The target is an XkdW family protein from an unclassified Pseudomonas, possibly a single domain of it. Its site combines helical surfaces with loops and a strand near the N-terminus.

Target sequence: MIYEAIAYLHPELMVLEDYEIRDSGNGPELVRWPEGVPFPSDSEQLAALFVVTRQRKLDEINRLYEGEFAAIKRQYPDAERESWPIQLREAELLLTNPQAATPFLDALLMARAFGENKVELADKVRAKNEAYAGLSAALTGKRHKLERQLVLAETLEQVQSVVW

Starting minibinder, 66 residues long: QKISLNEFAKLGYPRLVAETGKIDPELERRLNEGILDDYELYGFLSTRDFSEDFKEEFKEFQRSRR

The two are predicted to dock like this:
């Protein structure tokens, strides 16, 4: 769009003060432009639109990526999620050493009082971590793939074709 | 008082609809979700058939943020 190109190429100009574009339903039309400033050529406008649109796609992809995680994070308080690495470390130690010291799991088991044993609790800890890690890796890989497509894109059409 | 560009644009949309009778449901959704970038927001505020009163408000909004 002509406005987006102008705003990118001339960030020093204030719309409505220094220049004016109107769209009354017949498409955008330049109404007023400041003296002494060269008006951007069609090729300069297209180049500006490419840059702006690519950045918009990058921001959209990141926003949708974060949105996927927000749904997951709502299930667990921050303090609980912060404890997951120590839970996993202790749970994994039990796989190789049944006698490993697991003070966090011991306290967690006692406080939960679910009637489970420590092996069952450790299995649950590892299963939860595996599920989260798998989902996180898939989402992160998808974001990296789409970002690479945007970095390698050479045309506005190629940029516009990238979708989450 | 300092409101965001997106909040200013959200105030403008119902005024534009009242003045022109033209709705844009996708734009309205994106305004409400806060997913328009600054280029899109300024483009909306500057190119549509807003009243002269609103255009003066928008110029003043821009001046207050410089």
């Amino acid at each position: 769009m002509i406005y987006e190109a102008i705003a990118y190429l001339h960030p020093e100009l204030m719309v409505l003060e220094d220049y004016e574009i109107r769209d009354s339903g017949n498409g955008p039309e330049l109404v007023r432009w400041p003296e002494g400033v060269p008006f951007p050529s069609d090729s300069e406008q297209l180049a500006a639109l490419f840059v702006v649109t690519r950045q918009r796609k990058l921001d959209e992809i990141n926003r949708l990526y974060e949105g996927e995680f927000a749904a997951i994070k709502r299930q667990y308080p921050d303090a609980e999620r912060e404890s997951w690495p120590i839970q996993l470390r202790e749970a994994e130690l039990l796989l190789t050493n049944p006698q490993a010291a697991t003070p966090f799991l011991d306290a967690l088991l006692m406080a939960r009082a679910f009637g489970e044993n420590k092996v069952e609790l450790a299995d649950k800890v590892r299963a939860k971590n595996e599920a989260y890690a798998g989902l996180s890796a898939a989402l992160t890989g998808k974001r990296h793939k789409l970002e690479r497509q945007l970095v390698l894109a050479e045309t506005l059409e190629q940029v516009q074709s990238v979708v989450w | 008082q300092k409101i965001s560009l997106n909040e200013f644009a959200k105030l403008g949309y119902p005024r534009l609809v009242a003045e022109t009778g033209k709705i844009d449901p996708e734009l309205e959704r994106r305004l409400n979700e806060g997913i328009l970038d600054d280029y899109e927001l300024y483009g909306f505020l500057s190119t549509r058939d807003f009243s002269e009163d609103f255009k003066e408000e928008f110029k003043e909004f821009q001046r207050s943020r410089r």

All structures here are computed rather than measured, as is every verdict on whether a mutation strengthens, weakens or preserves binding. Each round mutates the baseline, the best binder so far, and only an improvement is carried forward.

Is R to K at position 63 likely to make the binder stickier toward the target? No, likely less sticky. The binder's R63, on helix 4, forms a salt bridge with target E17, while the lysine variant cannot be placed reliably on the target. Lysine keeps the positive charge, so charge alone does not explain the loss.

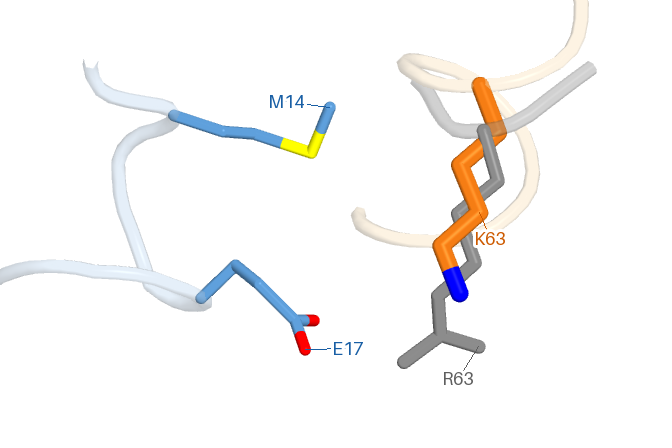
R to K at position 63 near target M14 and E17, with the old side chain gray, the new one orange and target residues blue. In every panel, a dashed line is a polar contact in that particular model; the text counts only contacts that most of the models share.

Does S to A at position 46 improve complementarity at the interface? Yes, predicted binding improves, and A46 joins the baseline. On helix 3, serine lies against target V15 and L16, whereas alanine touches only V15. Removing a polar hydroxyl from beside these nonpolar side chains may be what helps.

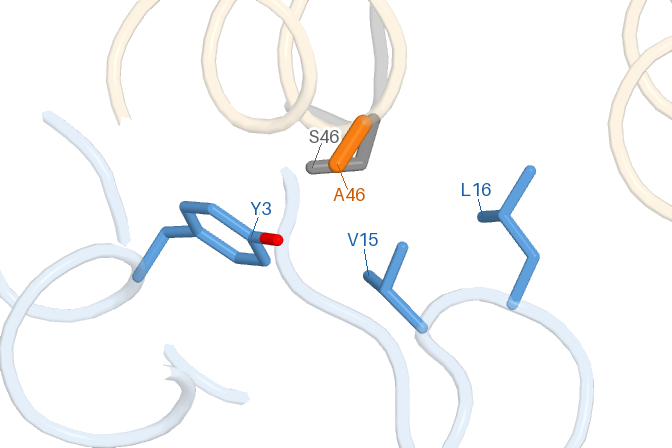
S to A at position 46, with target Y3, V15 and L16.

Would you keep or drop F to L at position 58? Drop it; modelled binding suffers badly. The phenylalanine on helix 4 covers target V15 and L16, and with leucine no dependable binding arrangement emerges. Leucine is also hydrophobic, which suggests that the ring's size and flat face matter.

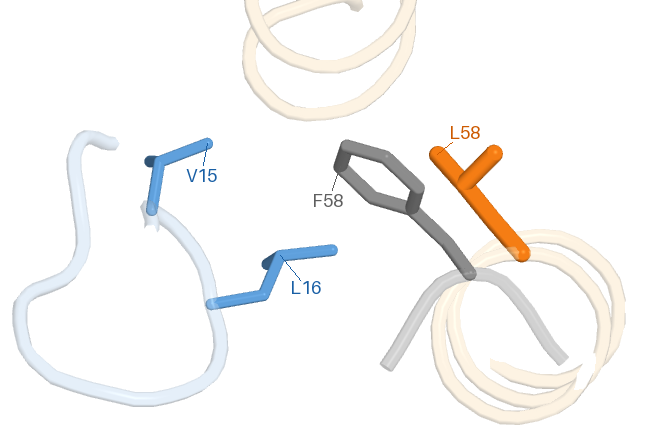
F to L at position 58, with target V15 and L16.

Is A to L at position 46 likely to tighten the binder's grip? No, the grip is likely far weaker. Alanine fits against target V15, but the leucine variant has no well-defined place on the target. The gap between helix 3 and this target loop probably has room only for a small side chain.

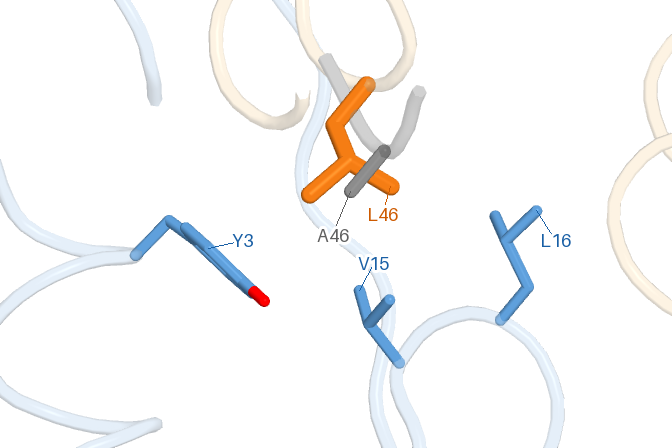
A to L at position 46, with target Y3, V15 and L16.

Does P to K at position 14 give a better match to the target? Yes, computed binding improves, and K14 is carried forward with A46. Neither residue touches the target consistently, so contacts do not explain the gain. The position lies in helix 1, and replacing proline, which cannot donate a backbone hydrogen bond, may steady the binder's own fold.

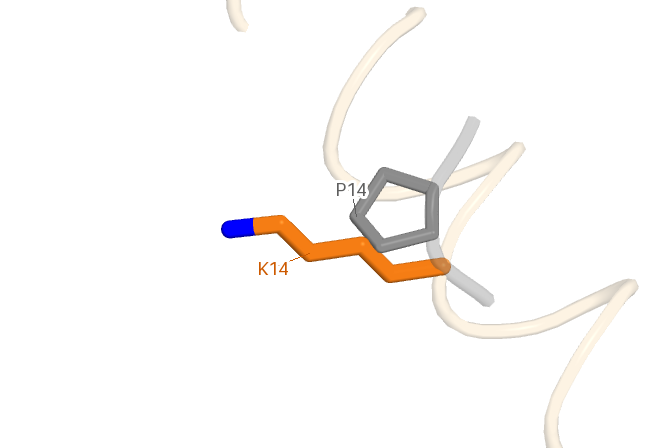
P to K at position 14, with no target residue near enough to draw.

Is K to H at position 59 a mutation to keep? No, drop it; predicted binding falls sharply. The lysine on helix 4 rests against target L16, while the histidine variant's placement is uncertain. Lysine's long, flexible hydrocarbon stem may offer a packing surface that a shorter, polar ring cannot.

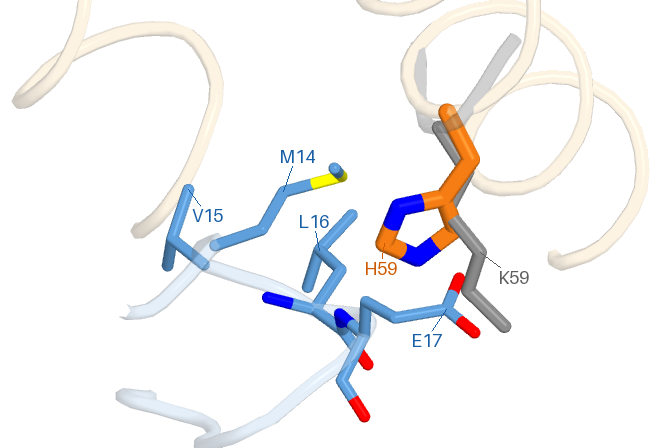
K to H at position 59, overlaid on the baseline's pose, with target M14, V15, L16 and E17.

Should Q to P at position 62 make the binder stickier? No, it is likely much less sticky. Glutamine lies against target M14 and hydrogen-bonds to the backbone of target V15; with proline, no trustworthy complex is found. Proline cannot supply that bond and probably also distorts helix 4.

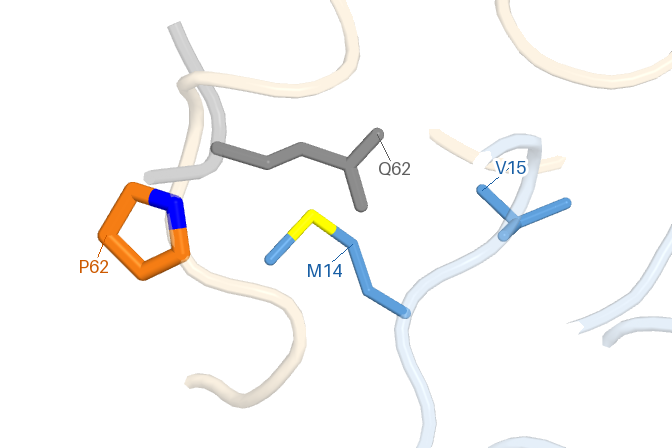
Q to P at position 62, overlaid on the baseline's pose, with target M14 and V15.

Does A to S at position 46 improve the fit? No, modelled binding worsens. Both residues touch target V15, so the difference seems to lie in the chemistry of the contact. This reversal agrees with the second round: a hydroxyl is probably costly to tuck against a hydrophobic neighbor.

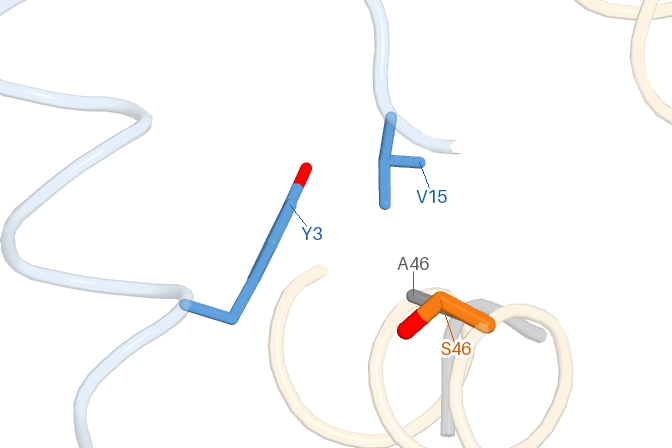
A to S at position 46, with target Y3 and V15.

Would you keep R to Y at position 66? Drop it; binding is expected to suffer. The binder's terminal arginine leans on target M14 and hydrogen-bonds to the backbone of target E12. Tyrosine retains the M14 contact but loses the bond, and a new contact between binder K59 and target E17 apparently does not compensate.

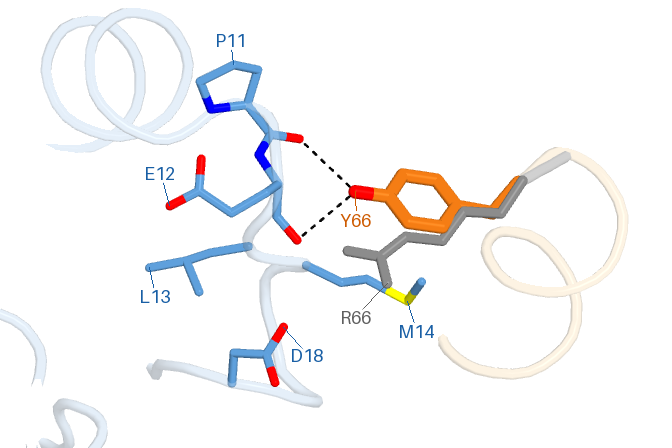
R to Y at position 66, with target E12, L13 and M14 among the residues drawn.

Is F to H at position 58 likely to make the binder cling more tightly? No, likely far less tightly. Histidine reaches target L16 but no longer V15. Elsewhere, binder A46 gains target Y3, while binder E40 and R63 lose their packing against target R56 and M14, respectively. A smaller, polar ring seems a poor substitute on this hydrophobic patch.

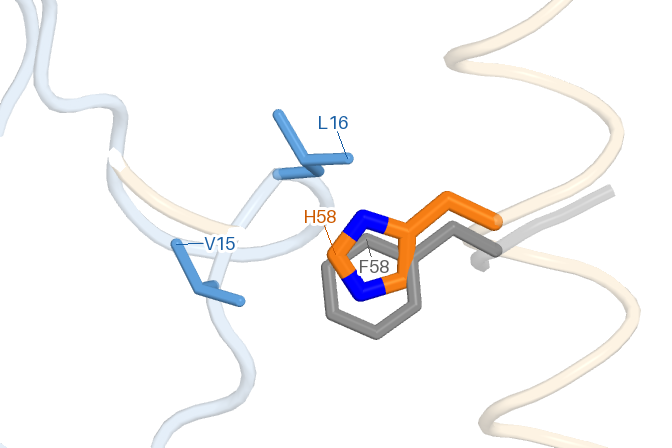
F to H at position 58, with target V15 and L16.

Does F to L at position 58 improve complementarity now that the baseline carries K14? No, predicted binding worsens greatly. This time the variant can be placed, and leucine touches target L16 while missing V15. Histidine has the same shortfall, suggesting that phenylalanine's value lies in spanning both.

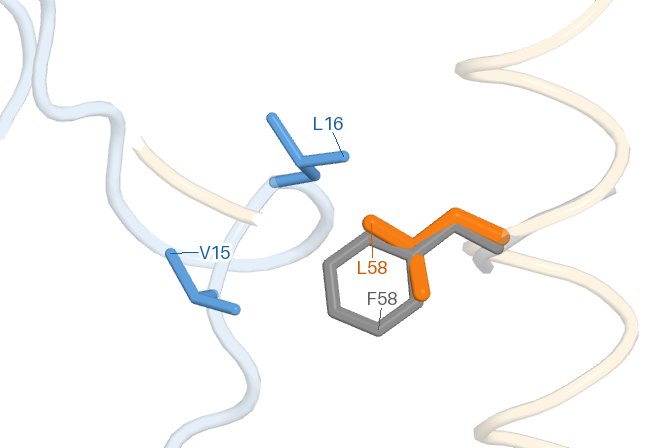
F to L at position 58, beside target V15 and L16.

Would you keep or drop G to Y at position 43? Keep it; computed binding improves, and Y43 joins K14 and A46 in the baseline. Glycine, on helix 3, only grazes target Y3, whereas tyrosine nestles against target Y3, D23 and P28 and hydrogen-bonds to D23.

The neighbors adjust too. Binder T47 trades its backbone hydrogen bond with target D23 for a packing contact, binder E40 stops packing against target R56, and binder K55 loses a salt bridge to target E20. Filling the space with a ring that also offers a hydroxyl appears to outweigh these losses.

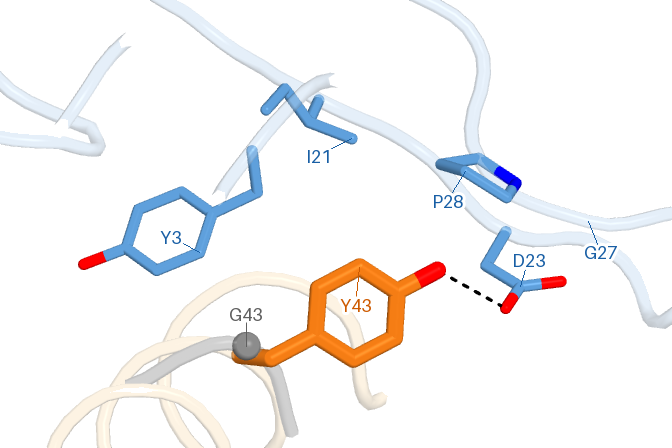
G to Y at position 43, with target Y3, I21, D23, G27 and P28.

Is Y to E at position 43 likely to make the binder stickier? No, likely less sticky. Glutamate still touches target Y3, but gives up P28 and D23, hydrogen bond included, and brings a negative charge near target E4. Binder I35, Y39 and T47 also lose their packing against target R63, A7 and D23, respectively. Both repulsion and the missing ring probably contribute.

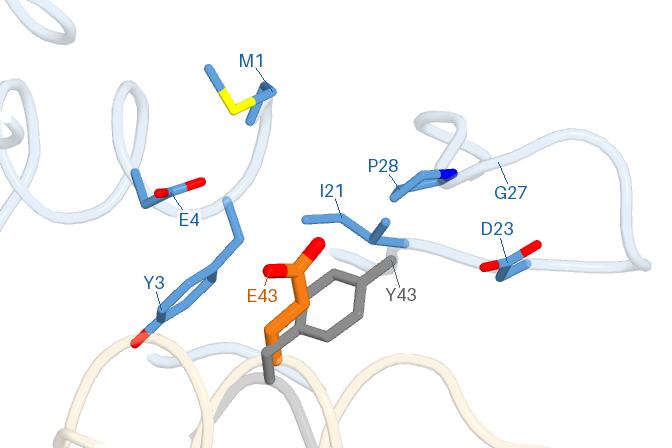
Y to E at position 43, with target residues including Y3, E4, D23 and P28.

Does K to N at position 55 help the surfaces fit together? No, predicted binding is about the same, so the baseline retains lysine. Either side chain rests on target L16 from helix 4, which suggests that this contact needs neither lysine's length nor its charge.

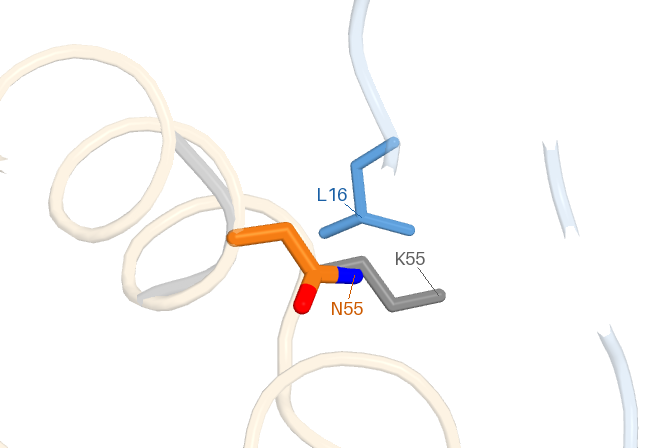
K to N at position 55, with target L16.

Is F to K at position 58 worth keeping? No, drop it; modelled binding suffers severely. Where phenylalanine spans target V15 and L16, lysine leaves the binder without a convincing position on the target. A flexible, charged chain presumably cannot replace a broad nonpolar face, in keeping with the leucine and histidine results.

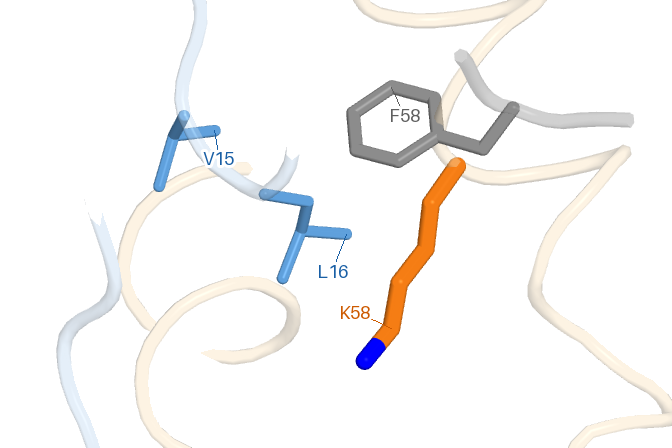
F to K at position 58, with target V15 and L16.

Is I to V at position 35 likely to strengthen the binder's hold? No, it is likely about unchanged, and isoleucine stays. From a binder loop, isoleucine presses against target R63, which the shorter valine only brushes. That contact seems to contribute little.

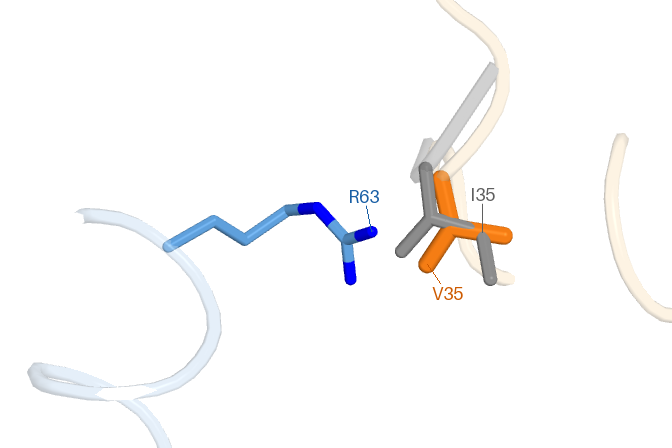
I to V at position 35, with target R63.

Does Y to H at position 43 improve complementarity? No, computed binding worsens. Histidine only skims target Y3 and P28 and loses tyrosine's packing and hydrogen bond with D23. As with glutamate, binder I35, Y39 and T47 no longer sit against target R63, A7 and D23. Histidine is not negative, so reach and bulk appear to matter here even without repulsion.

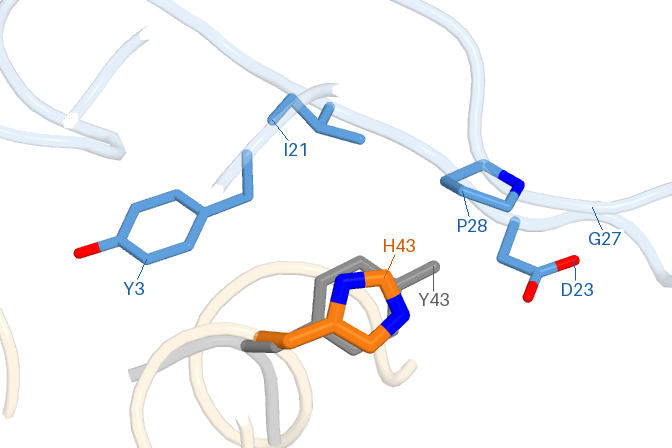
Y to H at position 43, with target Y3, I21, D23, G27 and P28.

Would you keep or drop R to K at position 63 on the present baseline? Either way; predicted binding hardly shifts, and arginine stays. Both side chains lie against target M14 and form a salt bridge with target E17. The same mutation hurts in the first round, so the intervening improvements may make the interface more tolerant, though the contacts do not establish why.

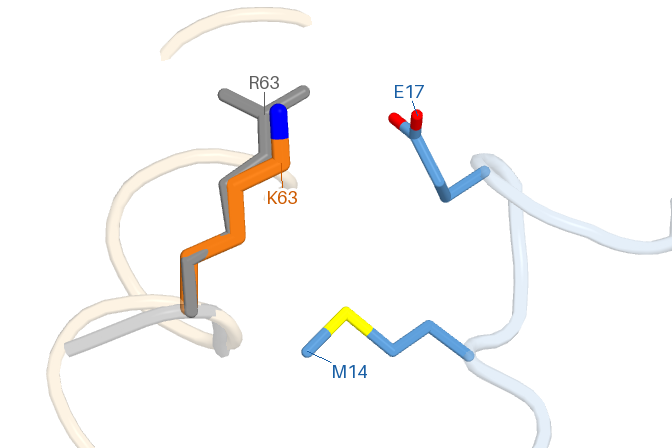
R to K at position 63, with target M14 and E17.

The best design combines P to K at position 14, G to Y at position 43 and S to A at position 46. It is predicted to bind far better than the starting design, with a confidently modelled interface.

Final sequence: QKISLNEFAKLGYKRLVAETGKIDPELERRLNEGILDDYELYYFLATRDFSEDFKEEFKEFQRSRR

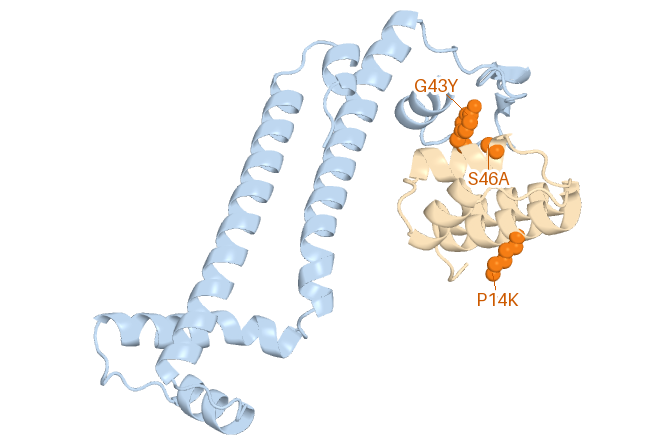
The whole final complex, with the target pale blue, the binder pale orange and side chains that differ from the start as orange spheres.

The predictions favor a binder that covers the target's hydrophobic M14, V15 and L16 and meets the polar groups around them. On helix 4, that means the broad nonpolar ring of F58, the long chain of K59, Q62 for its hydrogen bond to the target backbone, and a positive residue at position 63 facing target E17, with arginine the safer choice. Just beyond, binder R66 bonds to the backbone of target E12.

On helix 3, they favor a small nonpolar residue at position 46 and a large, hydrogen-bonding aromatic at position 43 that reaches target Y3, D23 and P28. Binder Y39, Y42 and T47 also line the interface, and loop residue D37 pairs with target R56, but their importance is untested. Positions 35 and 55 tolerate the mutations tried, and away from the interface, position 14 does better with lysine than proline. The predictions argue against proline at helical positions 14 and 62, bulk or a hydroxyl at 46, short or acidic residues at 43, histidine at 59, tyrosine at 66, and smaller or more polar replacements for F58.